Changes to a minibinder against a LytTR family regulator

The target was a LytTR family transcriptional regulator from Eubacteriales, possibly a single domain of it.

Target sequence: MKLELIRIAKKKDEKIQIYYKEQSSLIQRIVELVEAEDIERLEGSNDKAEKVPIKISEILYFEAVDKRVFAYLKSEVYQVHYSLSEIEHHFKSHGFVRINKSTVINIYHIETIRPELNMRVKAILDNKEFLFINRTYKRQFEKFLKERITR

Starting minibinder: MEEFVAALVRALMPYFRKMGRRERRKAAARIAERYGLDPELAERVEEVVVENDEEFLEELEEWIEERSQ

Computed backbone of the complex, before any changes:
Amino acid sequence: MKLELIRIAKKKDEKIQIYYKEQSSLIQRIVELVEAEDIERLEGSNDKAEKVPIKISEILYFEAVDKRVFAYLKSEVYQVHYSLSEIEHHFKSHGFVRINKSTVINIYHIETIRPELNMRVKAILDNKEFLFINRTYKRQFEKFLKERITR
Amino acid sequence: MEEFVAALVRALMPYFRKMGRRERRKAAARIAERYGLDPELAERVEEVVVENDEEFLEELEEWIEERSQ
């Protein structure tokens, strides 16, 4: 089995290609390793205080309520043990950006962005919920979005 | 009536701030339905909660009074 490493321009996305005749145990382990590295989870708590692993990619937004932080999925809500500042810092690469004092949004779940009165922005999510980007956070949000959409 | 609903929303604001977003929106929608206000009330309550500023609450109270007349 030959291994080729191809250097690409920094602006291009990295990829792994495997040419195989049969899925050997080695190929299966490589696939599992790659999939595990691409799947990041965090621990949350449901309303029965049971611990639940949460796929970060499934989180639409985080909200801070009364000193607790909640991850909002399409229809589920879990408490998490991160501050919004920690989320903003550690999950920036997953598309999370602060949009107001209490909310960090996942831009990859935004379906529509619409200007609003009072220099606010309304983001409509793919579950049809809406969130407001405050005037104070508008410039930061637009910059974050531009960097990830336009390269 | 209009002054009552505006006073009610102000009195409830501490409770709205302790609710999660989805529960808060349901509560605001029930108030709008009960008192014949525009469903936009839920969006305006969210703005007040997010900004956490007396000026925004005063603007919401004025909005309620204008629309309930």

All structures, and all judgments of whether a change helped, hurt or preserved binding, were computed rather than measured.

1. In the starting binder, M19->Y did not appreciably alter predicted binding. This loop methionine only grazed target V65, and the tyrosine did no more. Nearby, binder R21 lost its salt bridge to target E63 and its hydrogen bond to target T103, while replacing binder R25 as a partner for the target's F130 backbone. The starting design remained the incumbent.

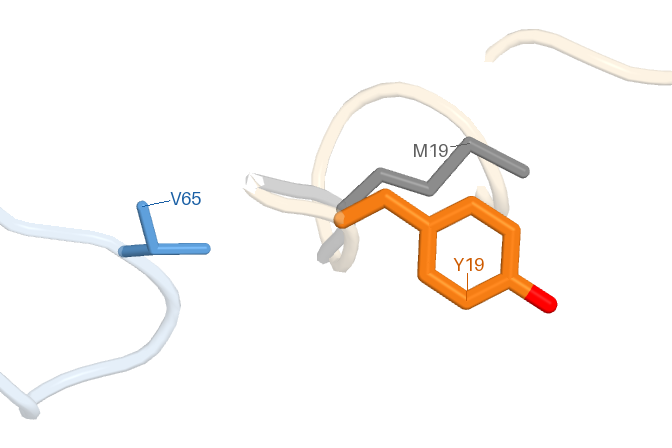
M19->Y beside target V65, with the old side chain gray, the new one orange and the target blue. Only one of the repeated predictions is pictured each time, with dashes for its possible hydrogen bonds; the text counts only contacts that most of the models share.

2. The computed outcome of K18->R with L57->I, against the incumbent, was flat for binding. In helix 1, K18 had brushed target V65 and D66, and arginine formed a salt bridge with D66. Position 57, in helix 4, made no lasting target contact with either side chain, and binder R22 came away from target V77. Neither change was kept.

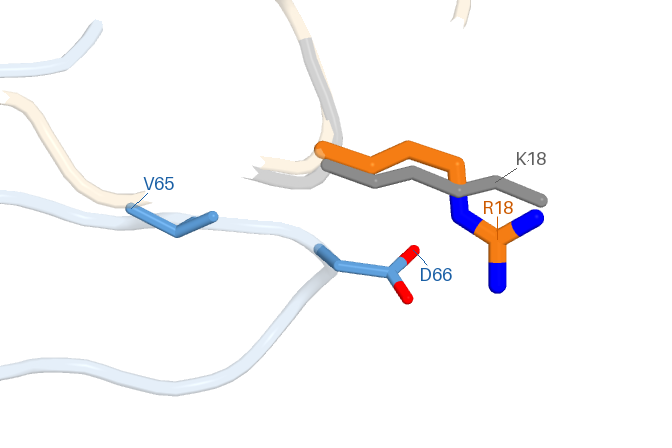
K18->R with target V65 and D66.

3. The mutant bearing E51->Q was predicted to engage the target about as tightly as the incumbent did. The neutral amide, in helix 3, preserved a hydrogen bond to target N134 but gave up the salt bridge to target R120, suggesting that this charge pair mattered little here. Binder R22 again left target V77. The change was dropped.

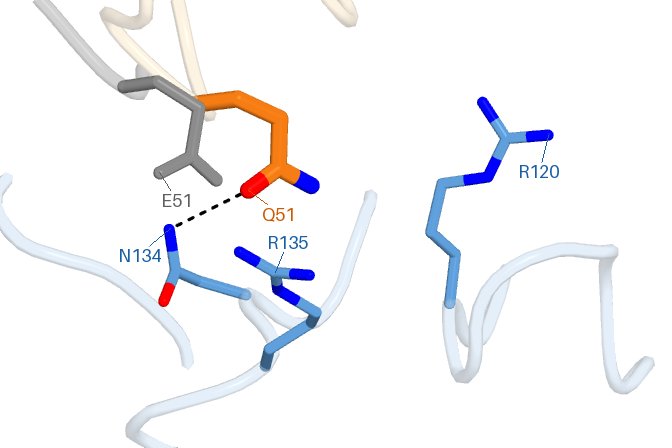
E51->Q with target R120, N134 and R135.

4. In this binder, F56->W left predicted binding about the same. The larger ring, in helix 4, lay against target R120, which phenylalanine had only skimmed. The extra contact brought no evident benefit, and F56 stayed.

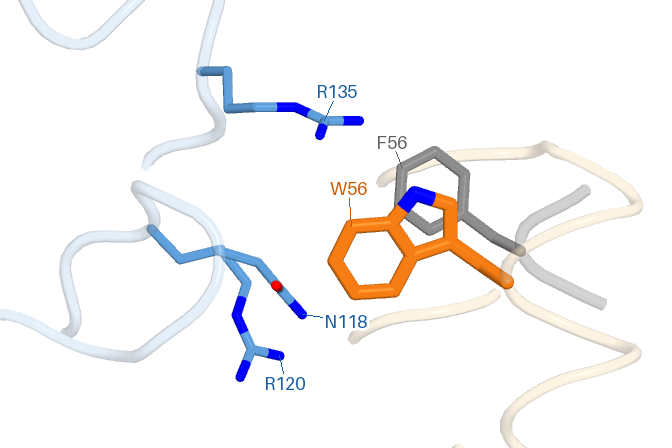
F56->W with target N118, R120 and R135.

5. Computed against the incumbent, E2->D with R30->A was positive for binding. Neither position 2 in helix 1 nor position 30 in helix 2 touched the target consistently, before or after. The contacts did not explain the gain, and neither change could be credited alone. This mutant became the incumbent.

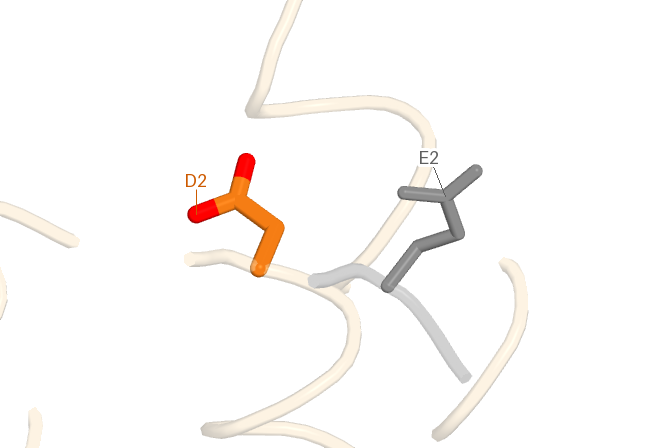
E2->D, with no target residue near enough to draw.

6. The mutant bearing G20->L and E66->R was predicted to bind far less tightly than the incumbent. Loop residue G20 had sat lightly against target E63, V65 and Y72, whereas binder E66, in helix 4, had no stable contact. The mutant could not be placed reliably on the target and was discarded. Leucine may have crowded the site or strained a turn suited to glycine, but it was not tested alone.

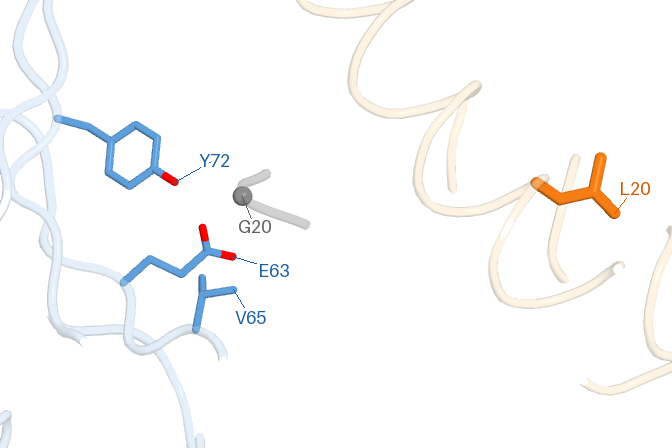
G20->L laid onto the earlier design's pose, with target E63, V65 and Y72.

7. In this binder, E43->V boosted predicted binding. The helix 3 glutamate had paired with target K122 and rested on target F130, but also sat near the negative charge of target E116. Valine lay against both F130 and F132 of the target. Binder E51 gained hydrogen bonds to target K101 and N134, while binder E46 lost target F130 and binder E47 lost target R120 and F132. Less repulsion and more nonpolar contact may have helped in this particular pose. The change was carried forward.

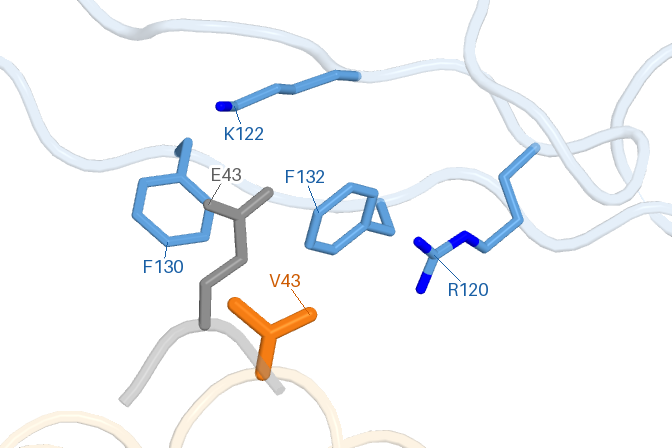
E43->V with target R120, K122, F130 and F132.

8. Against the incumbent, I64->V with S68->A gave a positive computed outcome for binding. Both helix 4 positions lacked persistent target contacts before and after, so the interface offered no explanation. Alanine generally favors helices more than serine does, but the two changes were not separated. Both joined the incumbent.

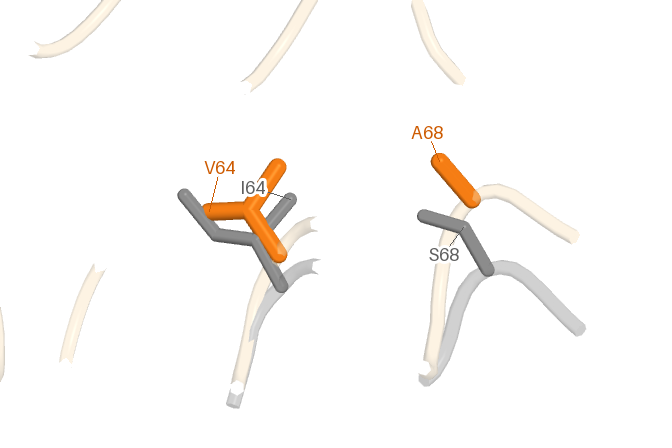
I64->V and S68->A, with no target residue near enough to draw.

9. The mutant bearing V48->L was expected to hold the target far less tightly than the incumbent. Neither side chain at this helix 3 position engaged the target steadily. Binder R44 moved near the similarly charged target R120, and binder E47 gained contact with target F132. The larger leucine may have disturbed the binder's own packing, and V48 was retained.

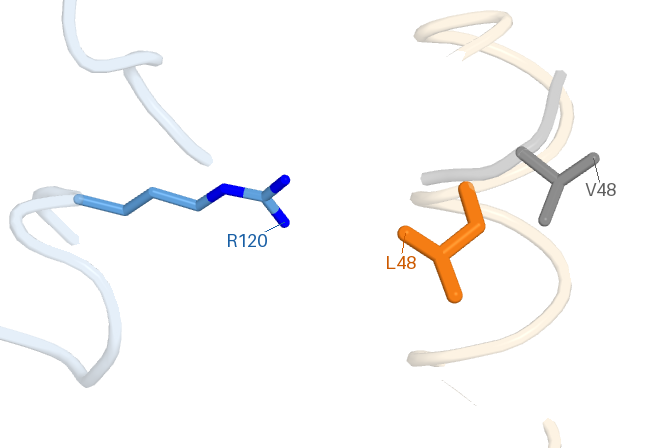
V48->L with target R120.

10. In this binder, R21->I with R22->T sharply reduced predicted binding. In helix 2, R21 had lain against target Y61, E63 and L131, with a salt bridge to E63, backbone hydrogen bonds to E63 and Y72, and a hydrogen bond to T103. Binder R22 had rested on target Y72 and E129, paired with E129's charge and bonded to the L73 backbone. No dependable binding pose emerged, probably because short, uncharged side chains could not rebuild this network. Both arginines stayed.

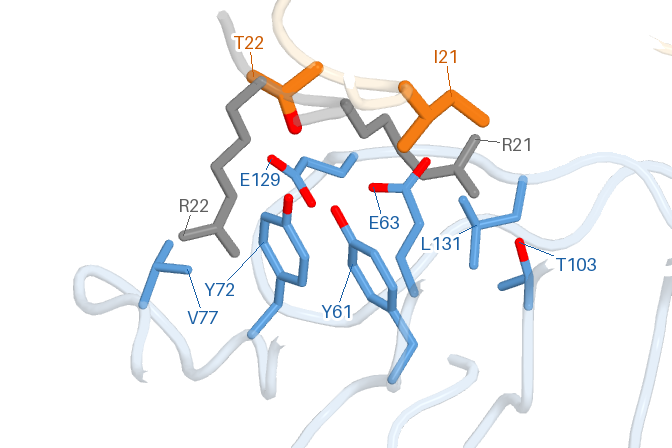
R21->I and R22->T with target Y61, E63, Y72, V77, T103, E129 and L131.

11. The computed effect of W63->Y, relative to the incumbent, was negative for binding. Neither ring, in helix 4, held a target contact, so the effect was presumably indirect. Binder E51 lost its hydrogen bonds to target K101 and N134, binder R21 traded packing against target E63 for Y72, and binder E47 reached target F132. The change was dropped.

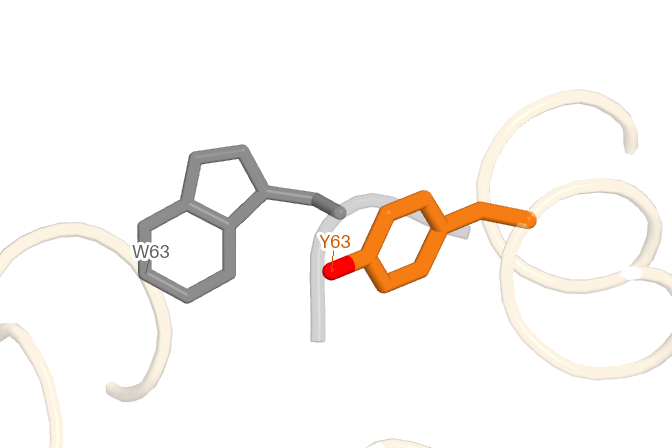
W63->Y, with the old binder laid onto the new pose and no target residue near enough to draw.

12. The mutant bearing K18->I and V43->M was modelled as binding far less tightly than the incumbent. Isoleucine still touched target D66 but lacked lysine's complementary charge. Methionine kept valine's contact with target F132 and lost F130. Binder E46 came near the like charge of target E63, while binder R21 gained contact with target Y72. Either change could have caused the loss, and neither was kept.

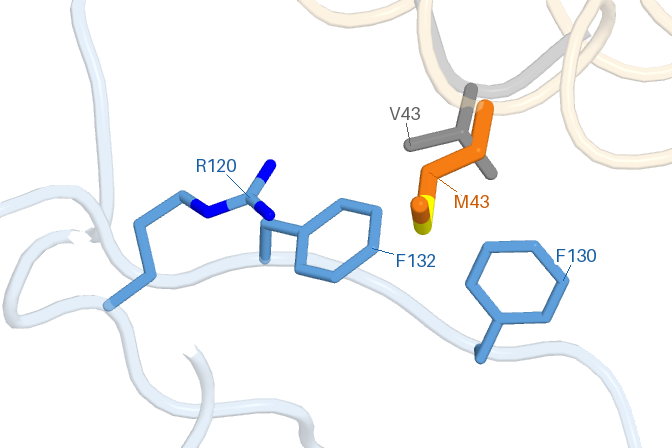
V43->M with target R120, F130 and F132.

13. In this binder, V50->A greatly reduced predicted binding. The helix 3 valine had fitted against target N100, whereas alanine scarcely reached N100 and N134. Binder E51 lost its backbone hydrogen bond to target K101, and new packing by binder E47 and E51, on target R120 and N134 respectively, did not compensate. Valine's bulk appeared necessary, and it stayed.

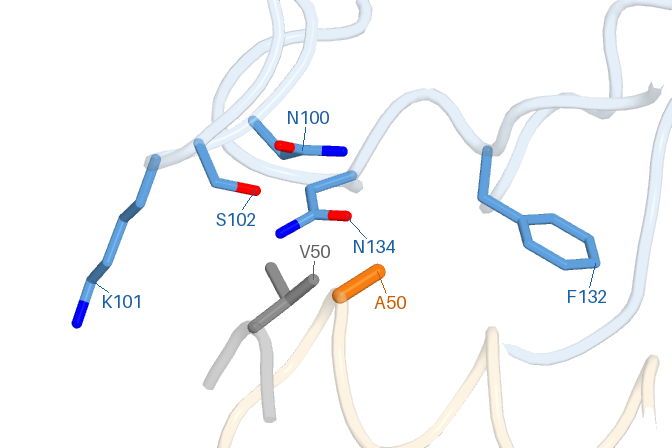
V50->A with target N100, K101, S102, F132 and N134.

14. Computed against the incumbent, V43->E was positive for binding. The restored glutamate left target F130 and F132 and only grazed K122, and the pose shifted. Binder E46 settled on target F130. Binder R21 exchanged packing on target E63 for Y72, lost its bond to T103, and took over the F130 backbone bond from binder R25. Since the opposite change had helped earlier, the preference at position 43 seemed to depend on the pose or the intervening helix 4 changes. This mutant became the incumbent.

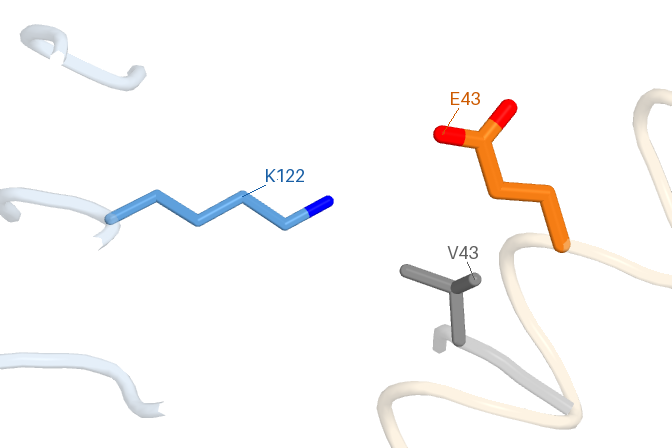
V43->E with target K122, the old binder laid onto the new pose.

15. The mutant bearing R25->D and E47->W was predicted to engage the target less tightly than the incumbent. In helix 2, R25 had brushed target E129 and F130, and aspartate put a like charge beside E129. Binder E47 had formed a salt bridge with target K122 while lying across F130 and F132, whereas tryptophan contacted target R120, V121 and F132. The pose moved, bringing binder E43 onto the target phenylalanines but near target E116, as binder E46, V50 and E51 lost contact with those rings. Poorer charge matching plausibly contributed, and both changes were dropped.

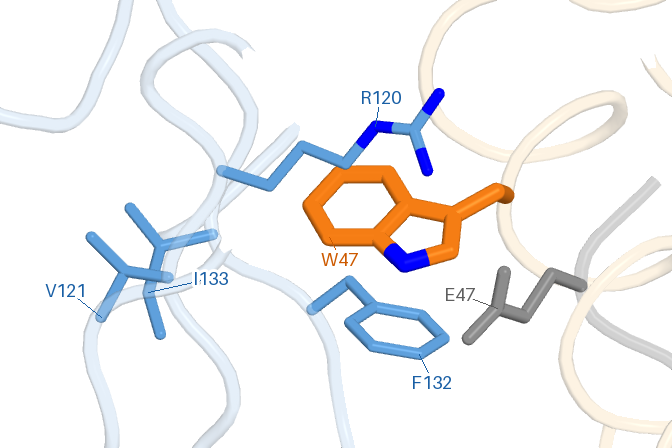
E47->W with target R120, V121, F132 and I133, the old binder laid onto the new pose.

16. In this binder, R24->A with E47->I reduced predicted binding. Alanine removed helix 2's salt bridge to target E63, while isoleucine preserved contact with target F130 and F132 but could not pair with K122. Packing of binder R21 on target Y72 and binder V50 on target F130 also disappeared. The lost charge pairs were a likely cause, though their shares were unresolved. Neither change was kept.

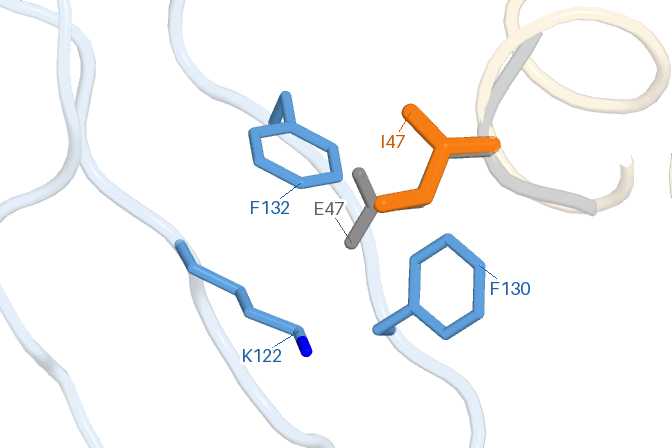
E47->I with target K122, F130 and F132.

The best design overall was mutant 14: MDEFVAALVRALMPYFRKMGRRERRKAAAAIAERYGLDPELAERVEEVVVENDEEFLEELEEWVEERAQ

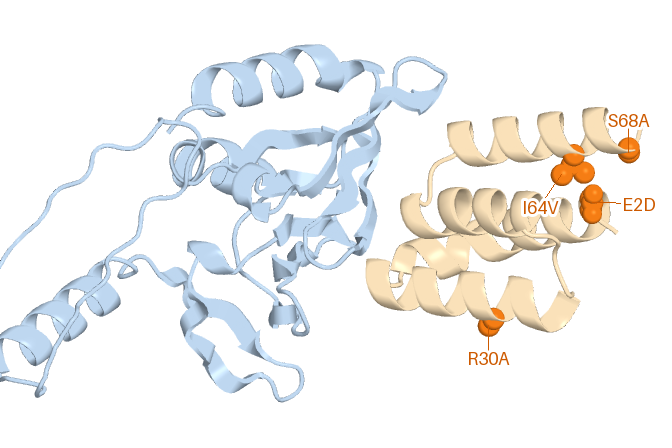
The final complex, with the target pale blue, the binder pale orange and side chains that differ from the start as orange spheres.

This design carried E2->D, R30->A, I64->V and S68->A. It was predicted to bind far better than the start, with a confidently modelled interface, although none of these residues contacted the target steadily.

The predictions favored long, positive side chains on binder helix 2: R21 against target Y61, Y72 and L131, R22 paired with target E129, and R24 paired with target E63. On helix 3, binder E46, E47, V50 and E51 covered target F130 and F132, with E47 also pairing with target K122 and position 50 needing more bulk than alanine. On helix 4, binder E55 and E59 paired with target R120, E55 also reached target R135, and an aromatic ring at binder position 56 lay against target R120 and F132. Binder position 43 suited valine or glutamate depending on context.

The predictions argued against shrinking binder V50, enlarging V48 or replacing W63 with tyrosine. On the evidence of paired changes only, they also disfavored bulk at binder G20, an acid beside target E129, and loss of the charges at binder R21, R22, R24 and E47.